Side-chain recognition between a minibinder and a bacterial nucleotidyl transferase domain

The target was a bacterial polymerase nucleotidyl transferase domain-containing protein: MDQKKLVDLKDIVNRFVVELGKKGIQPERILLYGSHASGIADEWSDIDLVVISKDFEKIPSLERLTLLSRAAWPVQASIEALGYTPQEITERGKDSIIWEEIQKNYKVLYKAA

The starting design was a helical minibinder of 76 residues: HNFTKEQLEKMEEVGRSALEEVLELYRNKGISPQVAYVLIRKKVKRELRDTISKESVRSFAESVFQEFVKIIKAEQ

The two are predicted to dock like this:
């Protein structure tokens, strides 16, 4: 991934963090995965993100999709985001199929101080 | 704005296949709705990108996902 693309992706993610905050989600980390992380993205590729936050604890999986989609809309980038708590990351039981993909080629684009 | 008969037939085939796949994984492997959405989008895009527009791929994948949601809510 070239430097200009990385700068663009980090700018997009920083703007997404602002929108997530407006919806009550303070990310601990945001991971990039998928074709952008592996360097094979094309014009069809979404920006595949995983948002890790304790604030998802009381939000069921389906409602997380709605919240993340609404937070992404003002960013005006093709963001496809998943939301997990830190505990769900360590448990991995029922969503292992996606975590196997993520672990192959991910990048940390945001980490709370 | 309108799909041809061939486009509609391909979309129905792909949509049915994607829906059946994620329902199987949901029921038997316990995947979350978030993962089901990712799988639907990937399959629909992969199989229809040469058949319909990018915007139509996105819209159709969303409709397949909403059918998935309807089915799993009815099973609760």
């Amino acid at each position: 991934m070239d430097q200009k693309k990385l700068v663009d992706l980090k700018d997009i993610v920083n703007r997404f963090v602002v929108e997530l905050g407006k919806k009550g989600i303070q990310p601990e980390r945001i991971l990039l995965y998928g074709s952008h992380a592996s360097g094979i993205a094309d014009e069809w590729s979404d920006i595949d993100l995983v948002v890790i936050s304790k604030d998802f604890e009381k939000i069921p999986s389906l409602e997380r999709l709605t919240l993340l989609s609404r937070a992404a809309w003002p960013v005006q980038a093709s963001i496809e985001a998943l939301g997990y708590t830190p505990q769900e990351i360590t448990e991995r039981g029922k969503d292992s199929i996606i975590w196997e993909e993520i672990q192959k080629n991910y990048k940390v684009l945001y980490k709370a101080a | 704005h309108n799909f041809t008969k061939e486009q509609l037939e391909k979309m129905e085939e792909v949509g049915r296949s994607a829906l059946e796949e994620v329902l199987e994984l949901y029921r038997n492997k316990g995947i979350s709705p978030q993962v089901a959405y990712v799988l639907i989008r990937k399959k629909v895009k992969r199989e229809l990108r040469d058949t319909i527009s990018k915007e139509s791929v996105r819209s159709f994948a969303e409709s397949v996902f909403q059918e998935f949601v309807k089915i799993i809510k009815a099973e609760q």

The site on the target included a helix bearing S61, L62, R64 and L65, a strand running from E80 to Y84, an acidic loop around W44, and a stretch from D95 to E101. The binder met it mainly with its second and third helices and adjoining loops. All structures and binding effects described here were predicted by computation, not measured. Each variant was compared with the template, the best design up to that point.

The first variant, Q34N/K54L/K73V, gave a large predicted loss. Binder Q34, early in the second helix, had hydrogen-bonded to target S61 and the G83 backbone while packing against R64, L65 and L82. The shorter asparagine kept the L82 contact but bonded to Y84 and D95 instead, suggesting that reach mattered. In the third helix, leucine 54 gave up a hydrogen bond to the target's E43 backbone, while position 73 remained marginal.

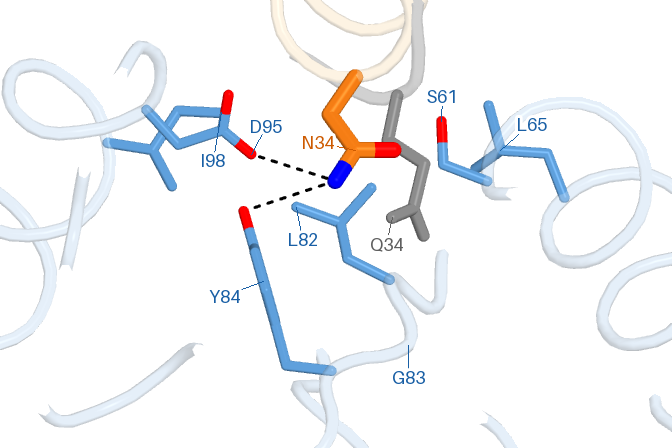
Q34N near target S61, G83, Y84 and D95, with the old side chain gray, the new one orange and target residues blue. Only one of the repeated predictions is pictured each time, with dashes for its possible hydrogen bonds; the text goes by what most predictions agree on, which may be fewer bonds.

Q34M/S53A ranked lower. Methionine filled much the same space as glutamine but, lacking an amide, could not bond to the target's G83 backbone. Since binder loop position 53 only grazed target W44 either way, that missing bond was the likelier cause.

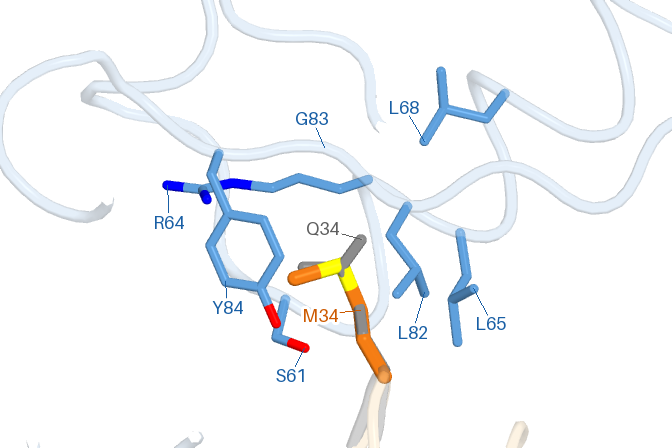
Q34M beside target S61, R64, L82 and G83.

Predicted affinity decreased with I31T/V57M/F65L. Threonine 31 added a hydrogen bond to target D95, but the binder's third helix loosened in two places. Methionine 57 lost valine's contact with target W44, and leucine 65 scarcely reached target L62 and L65, which the larger phenylalanine had covered.

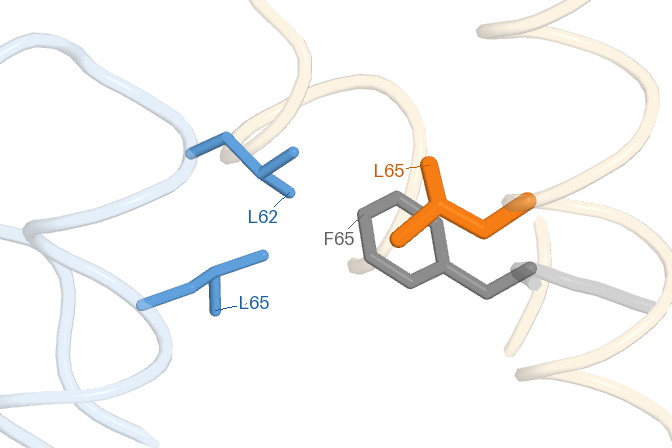
F65L opposite target L62 and L65.

S32E/K45S/R49S was also expected to hurt. Binder S32, in the loop before the second helix, had bonded to target D95 through both backbone and side chain. Glutamate, a poor partner for another acid, bonded to S61 and Y84 instead. The short serines at 45 and 49 lost the packing on target W44, and the salt bridge from binder R49 to target D42 disappeared.

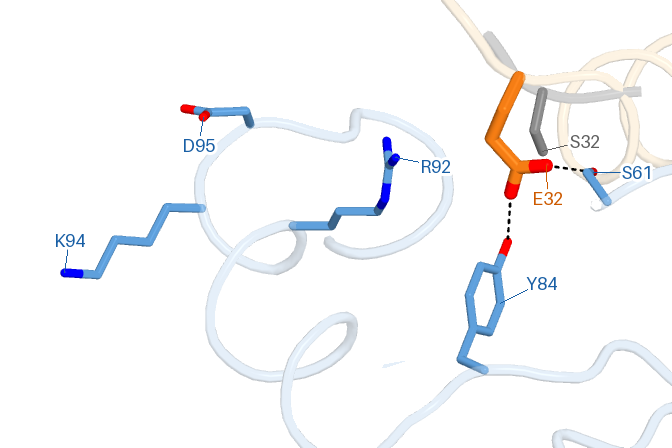
S32E among target S61, Y84 and D95.

Q34H/Y37L/K42T ranked far lower. Histidine 34 preserved the bond to target G83 but not the one to S61. Farther along the second helix, leucine 37 still packed on target L65, while threonine 42 lost lysine's salt bridge to target E101. The binder's S32 backbone bond also went, so the damage was spread over several polar contacts.

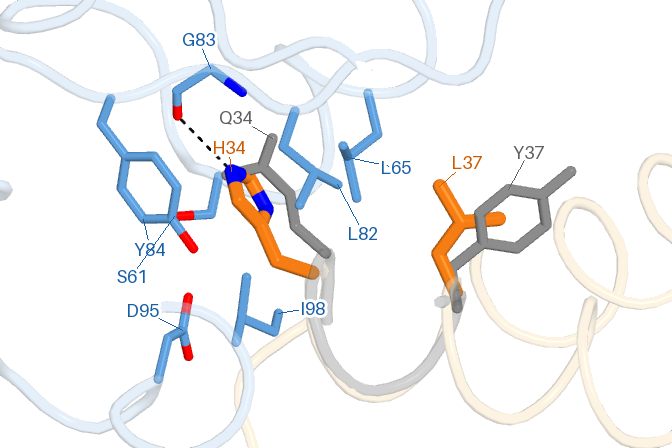
Q34H and Y37L with target S61, L65, L82 and G83.

For G30Q/Q34T, the predicted loss was large. Binder loop position 30 had hardly any contact to lose, but the short, branched threonine 34 retained only its packing on target L82. Neighboring binder residues 32, 33 and 35 all shed contacts, suggesting that glutamine had helped seat the whole segment.

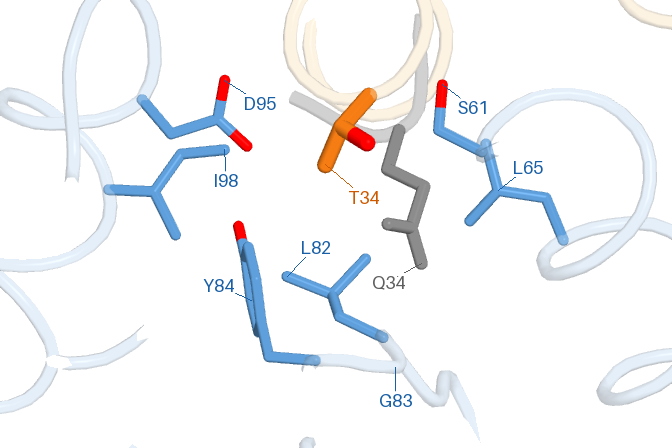
Q34T near target S61, L82 and G83.

Predicted affinity fell sharply with K29L/K54A. Binder K29, in the first helix, had only brushed target K94, and leucine made no lasting contact. Alanine 54 still touched target W44 but lost the bond to the E43 backbone. These modest changes did not explain so large a drop.

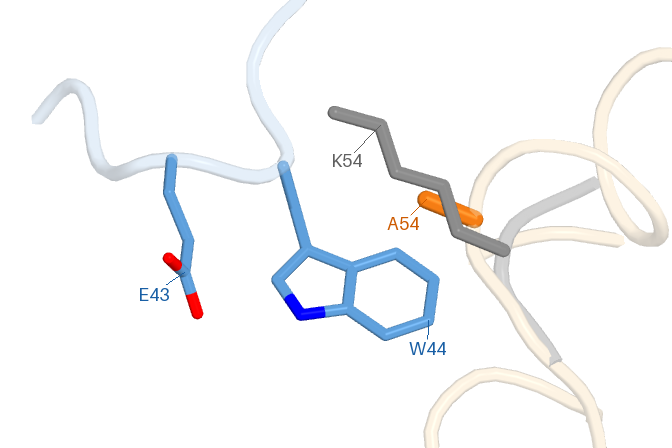
K54A beside target E43 and W44.

P33F/K42L/R58G left the ranking essentially unchanged. Phenylalanine 33 kept proline's contact with target L62, though not with S61, and glycine 58 removed a marginal contact with target S78. Leucine 42 gave up the bridge to target E101, which thus seemed dispensable here, perhaps offset by a new one between binder K45 and target D46.

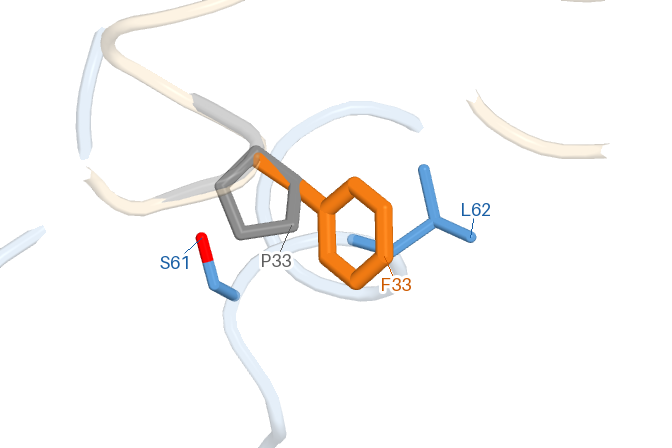
P33F against target S61 and L62.

E6S/Y37H/K42R gave a predicted gain and became the template. Histidine 37 packed on target L65 as tyrosine had, and its ring nitrogen chemistry allowed an added hydrogen bond to target E80. Arginine 42 maintained the E101 bridge, and binder Q34 gained another bond to target S61. Position 6 lay outside the interface. The extra hydrogen bonds plausibly helped, although no substitution was tested alone.

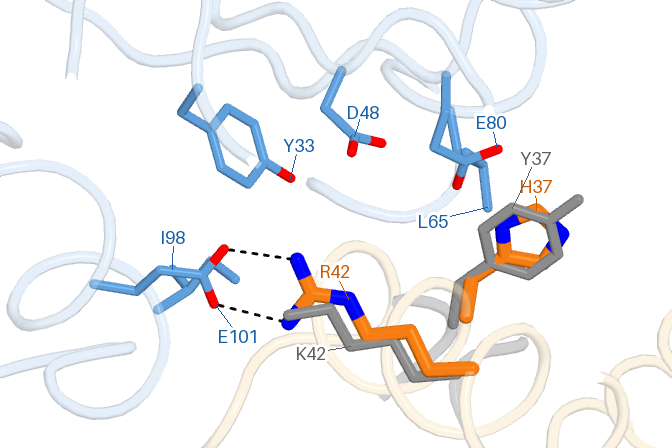
Y37H and K42R with target L65, E80 and E101.

Q34Y/R41M was expected to hurt considerably. Tyrosine 34 packed widely and bonded to target G83, yet lost both bonds to S61, and adjacent binder residues lost contacts too. A bulky ring apparently fitted this spot poorly. Methionine 41 still packed on target E80 but could not form arginine's bridges to D46 and E80.

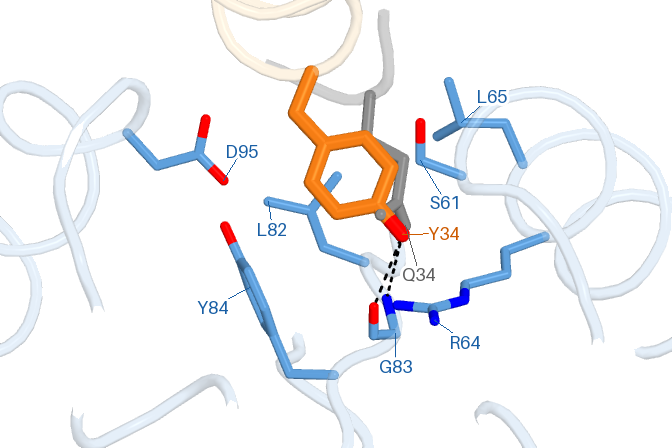
Q34Y among target S61, L65, G83 and Y84.

Q34M/R49H/K54Q ranked below the template. Methionine 34 offered packing without the bonds to target S61 and G83. Histidine 49 lost contact with target D42 and W44, glutamine 54 lost the E43 bond, and binder K45 and V57 slipped off W44. Two separate patches therefore shared the damage.

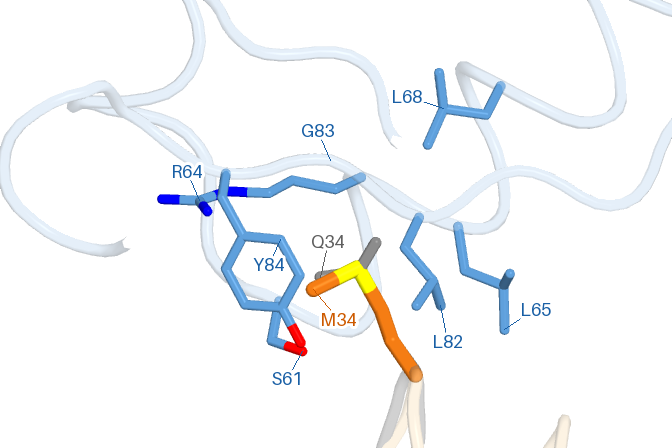
Q34M near target S61, R64, G83 and Y84.

R41V/K70E made little difference to predicted affinity. Valine 41 abandoned the bridges to target D46 and E80, while position 70 made no steady contact. Binder R42 picked up target D48 and binder V38 packed on E80, so neighbors may have compensated.

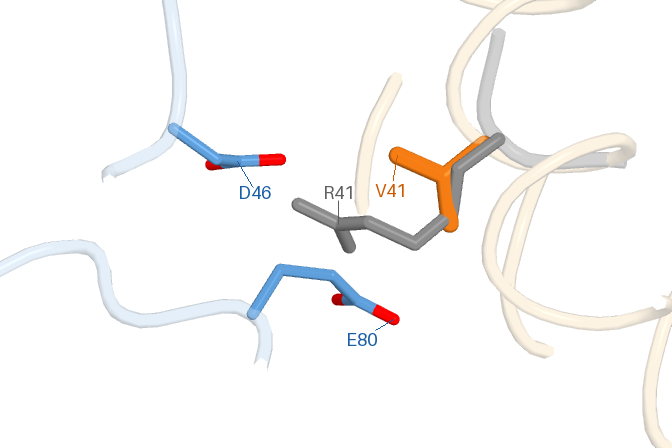
R41V facing target D46 and E80.

A predicted loss followed R42Y/F65L. Uncharged tyrosine 42 no longer engaged target E101, and leucine 65 touched target L65 but not L62. The binder shifted on the site, rearranging the bonds of its Q34 and breaking the backbone bond from its S32 to target D95.

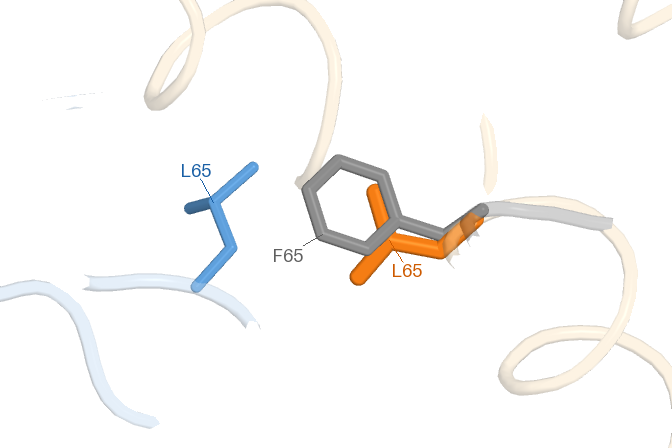
F65L beside target L65, with the old binder laid onto the new pose.

V35Y/R58K/F65Y ranked much lower. Tyrosine 35 exchanged valine's contact with target D95 for packing on I97 and a bond to E101. Lysine 58 lost the links that arginine made in this template to target D46 and S78, and tyrosine 65 lost target L62. Binder Q34 also lost its bonds to target S61, possibly because the larger side chains displaced the helix.

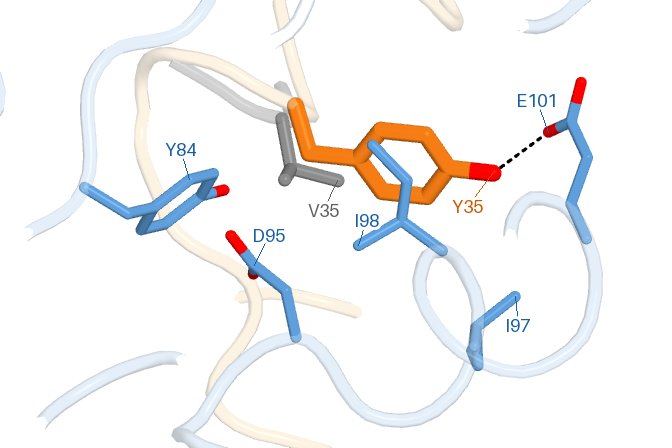
V35Y among target D95, I97, I98 and E101.

Predicted affinity increased with S56D/R58E, which was carried forward as the template. The local contacts did not explain this: aspartate 56 had no steady partner, and glutamate 58 traded arginine's bridge and hydrogen bond for a negative charge close to target D46. The benefit may have been indirect, since binder H37 and V38 now packed on target E80, and binder R42 bridged to D48 as well as E101.

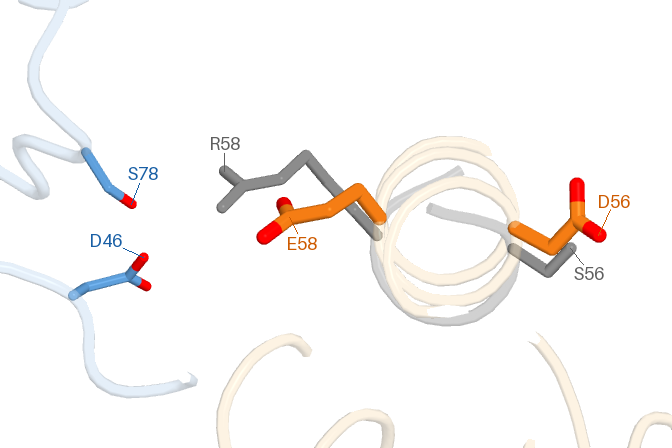
R58E and S56D with target D46 and S78.

S32N/R42N was expected to hurt. Asparagine 32 bonded to target S61 instead of D95, while binder Q34 lost its hold on S61, as though the two competed. Neutral asparagine 42 forfeited both of arginine's salt bridges.

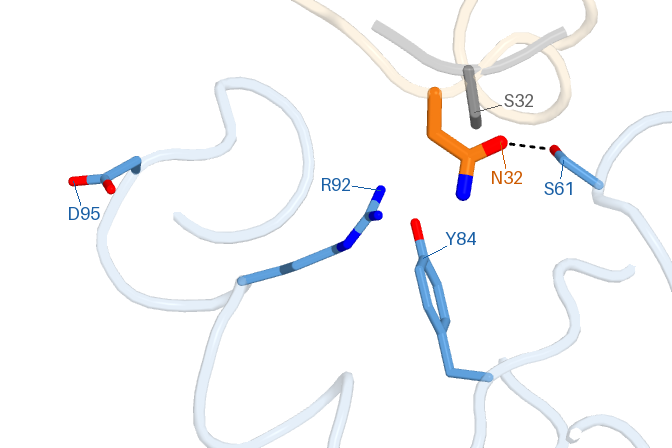
S32N near target S61, Y84 and D95.

R41N/K54Q ranked about level with the template. Asparagine 41 replaced the bridges to target D46 and E80 with a hydrogen bond to E80, and binder E58 no longer sat close to D46. Glutamine 54 stayed on target W44 without bonding to E43, suggesting that this bond was not essential.

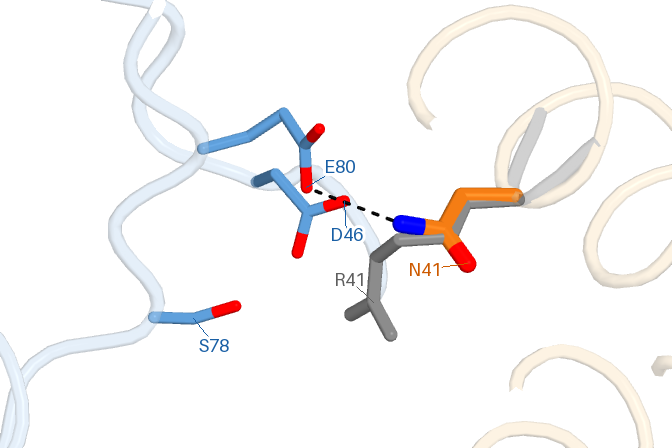
R41N with target D46, S78 and E80.

With S32Y/K45Y, predicted affinity decreased. Tyrosine 32 kept the backbone bond to target D95, added one to E88 and packed broadly, but binder Q34 lost contacts with target S61 and R64. Tyrosine 45 stayed on target W44 while losing lysine's bond to its backbone and bridge to D46. The added bulk apparently did not repay the lost polar contacts.

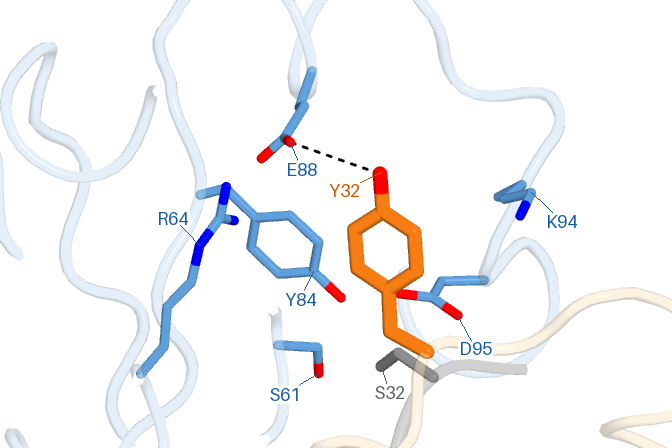
S32Y among target S61, Y84, E88 and D95.

S6E/K54R produced no clear predicted change. Position 6 remained away from the target, and arginine 54, long and basic like lysine, reproduced both the bond to target E43 and the packing on W44.

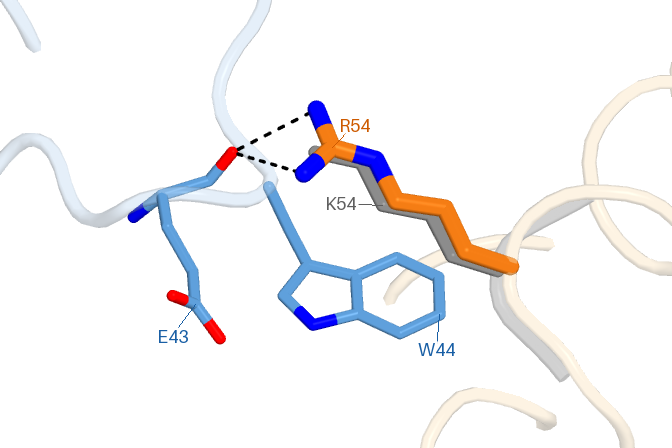
K54R beside target E43 and W44.

The best design overall carried E6S/Y37H/K42R/S56D/R58E. It ranked far above the starting design, with a confidently predicted interface, and had this sequence: HNFTKSQLEKMEEVGRSALEEVLELYRNKGISPQVAHVLIRRKVKRELRDTISKEDVESFAESVFQEFVKIIKAEQ

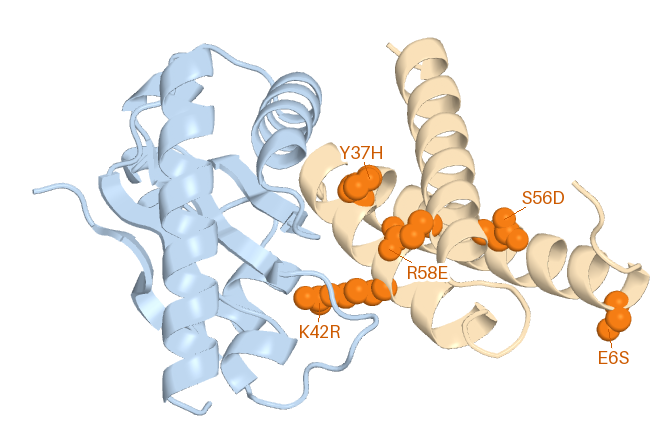
The final complex, with the target pale blue, the binder pale orange and side chains that differ from the start as orange spheres.

Taken together, the predictions favored glutamine at binder position 34, bonding to target S61 and G83, and a small serine at 32, bonding to target D95. Every variant that replaced either ranked lower, although each also carried other substitutions. The same held for binder F65, whose nonpolar ring spanned target L62 and L65, and for K45, R49 and V57 around target W44. A compact valine at 35 also appeared preferable to tyrosine.

Along the target's acidic residues, the favored design placed histidine at 37 against E80 and arginine at 42 between D48 and E101. Yet not every salt bridge appeared necessary: binder position 41 tolerated valine or asparagine, and the acidic pair at 56 and 58 was favored despite costing a bridge. Position 54 accepted long polar side chains, whereas variants with leucine or alanine there fared badly. The predictions argued chiefly against shorter, aromatic or nonpolar replacements at 34, larger residues at 32, and changes that uncovered target L62 or W44.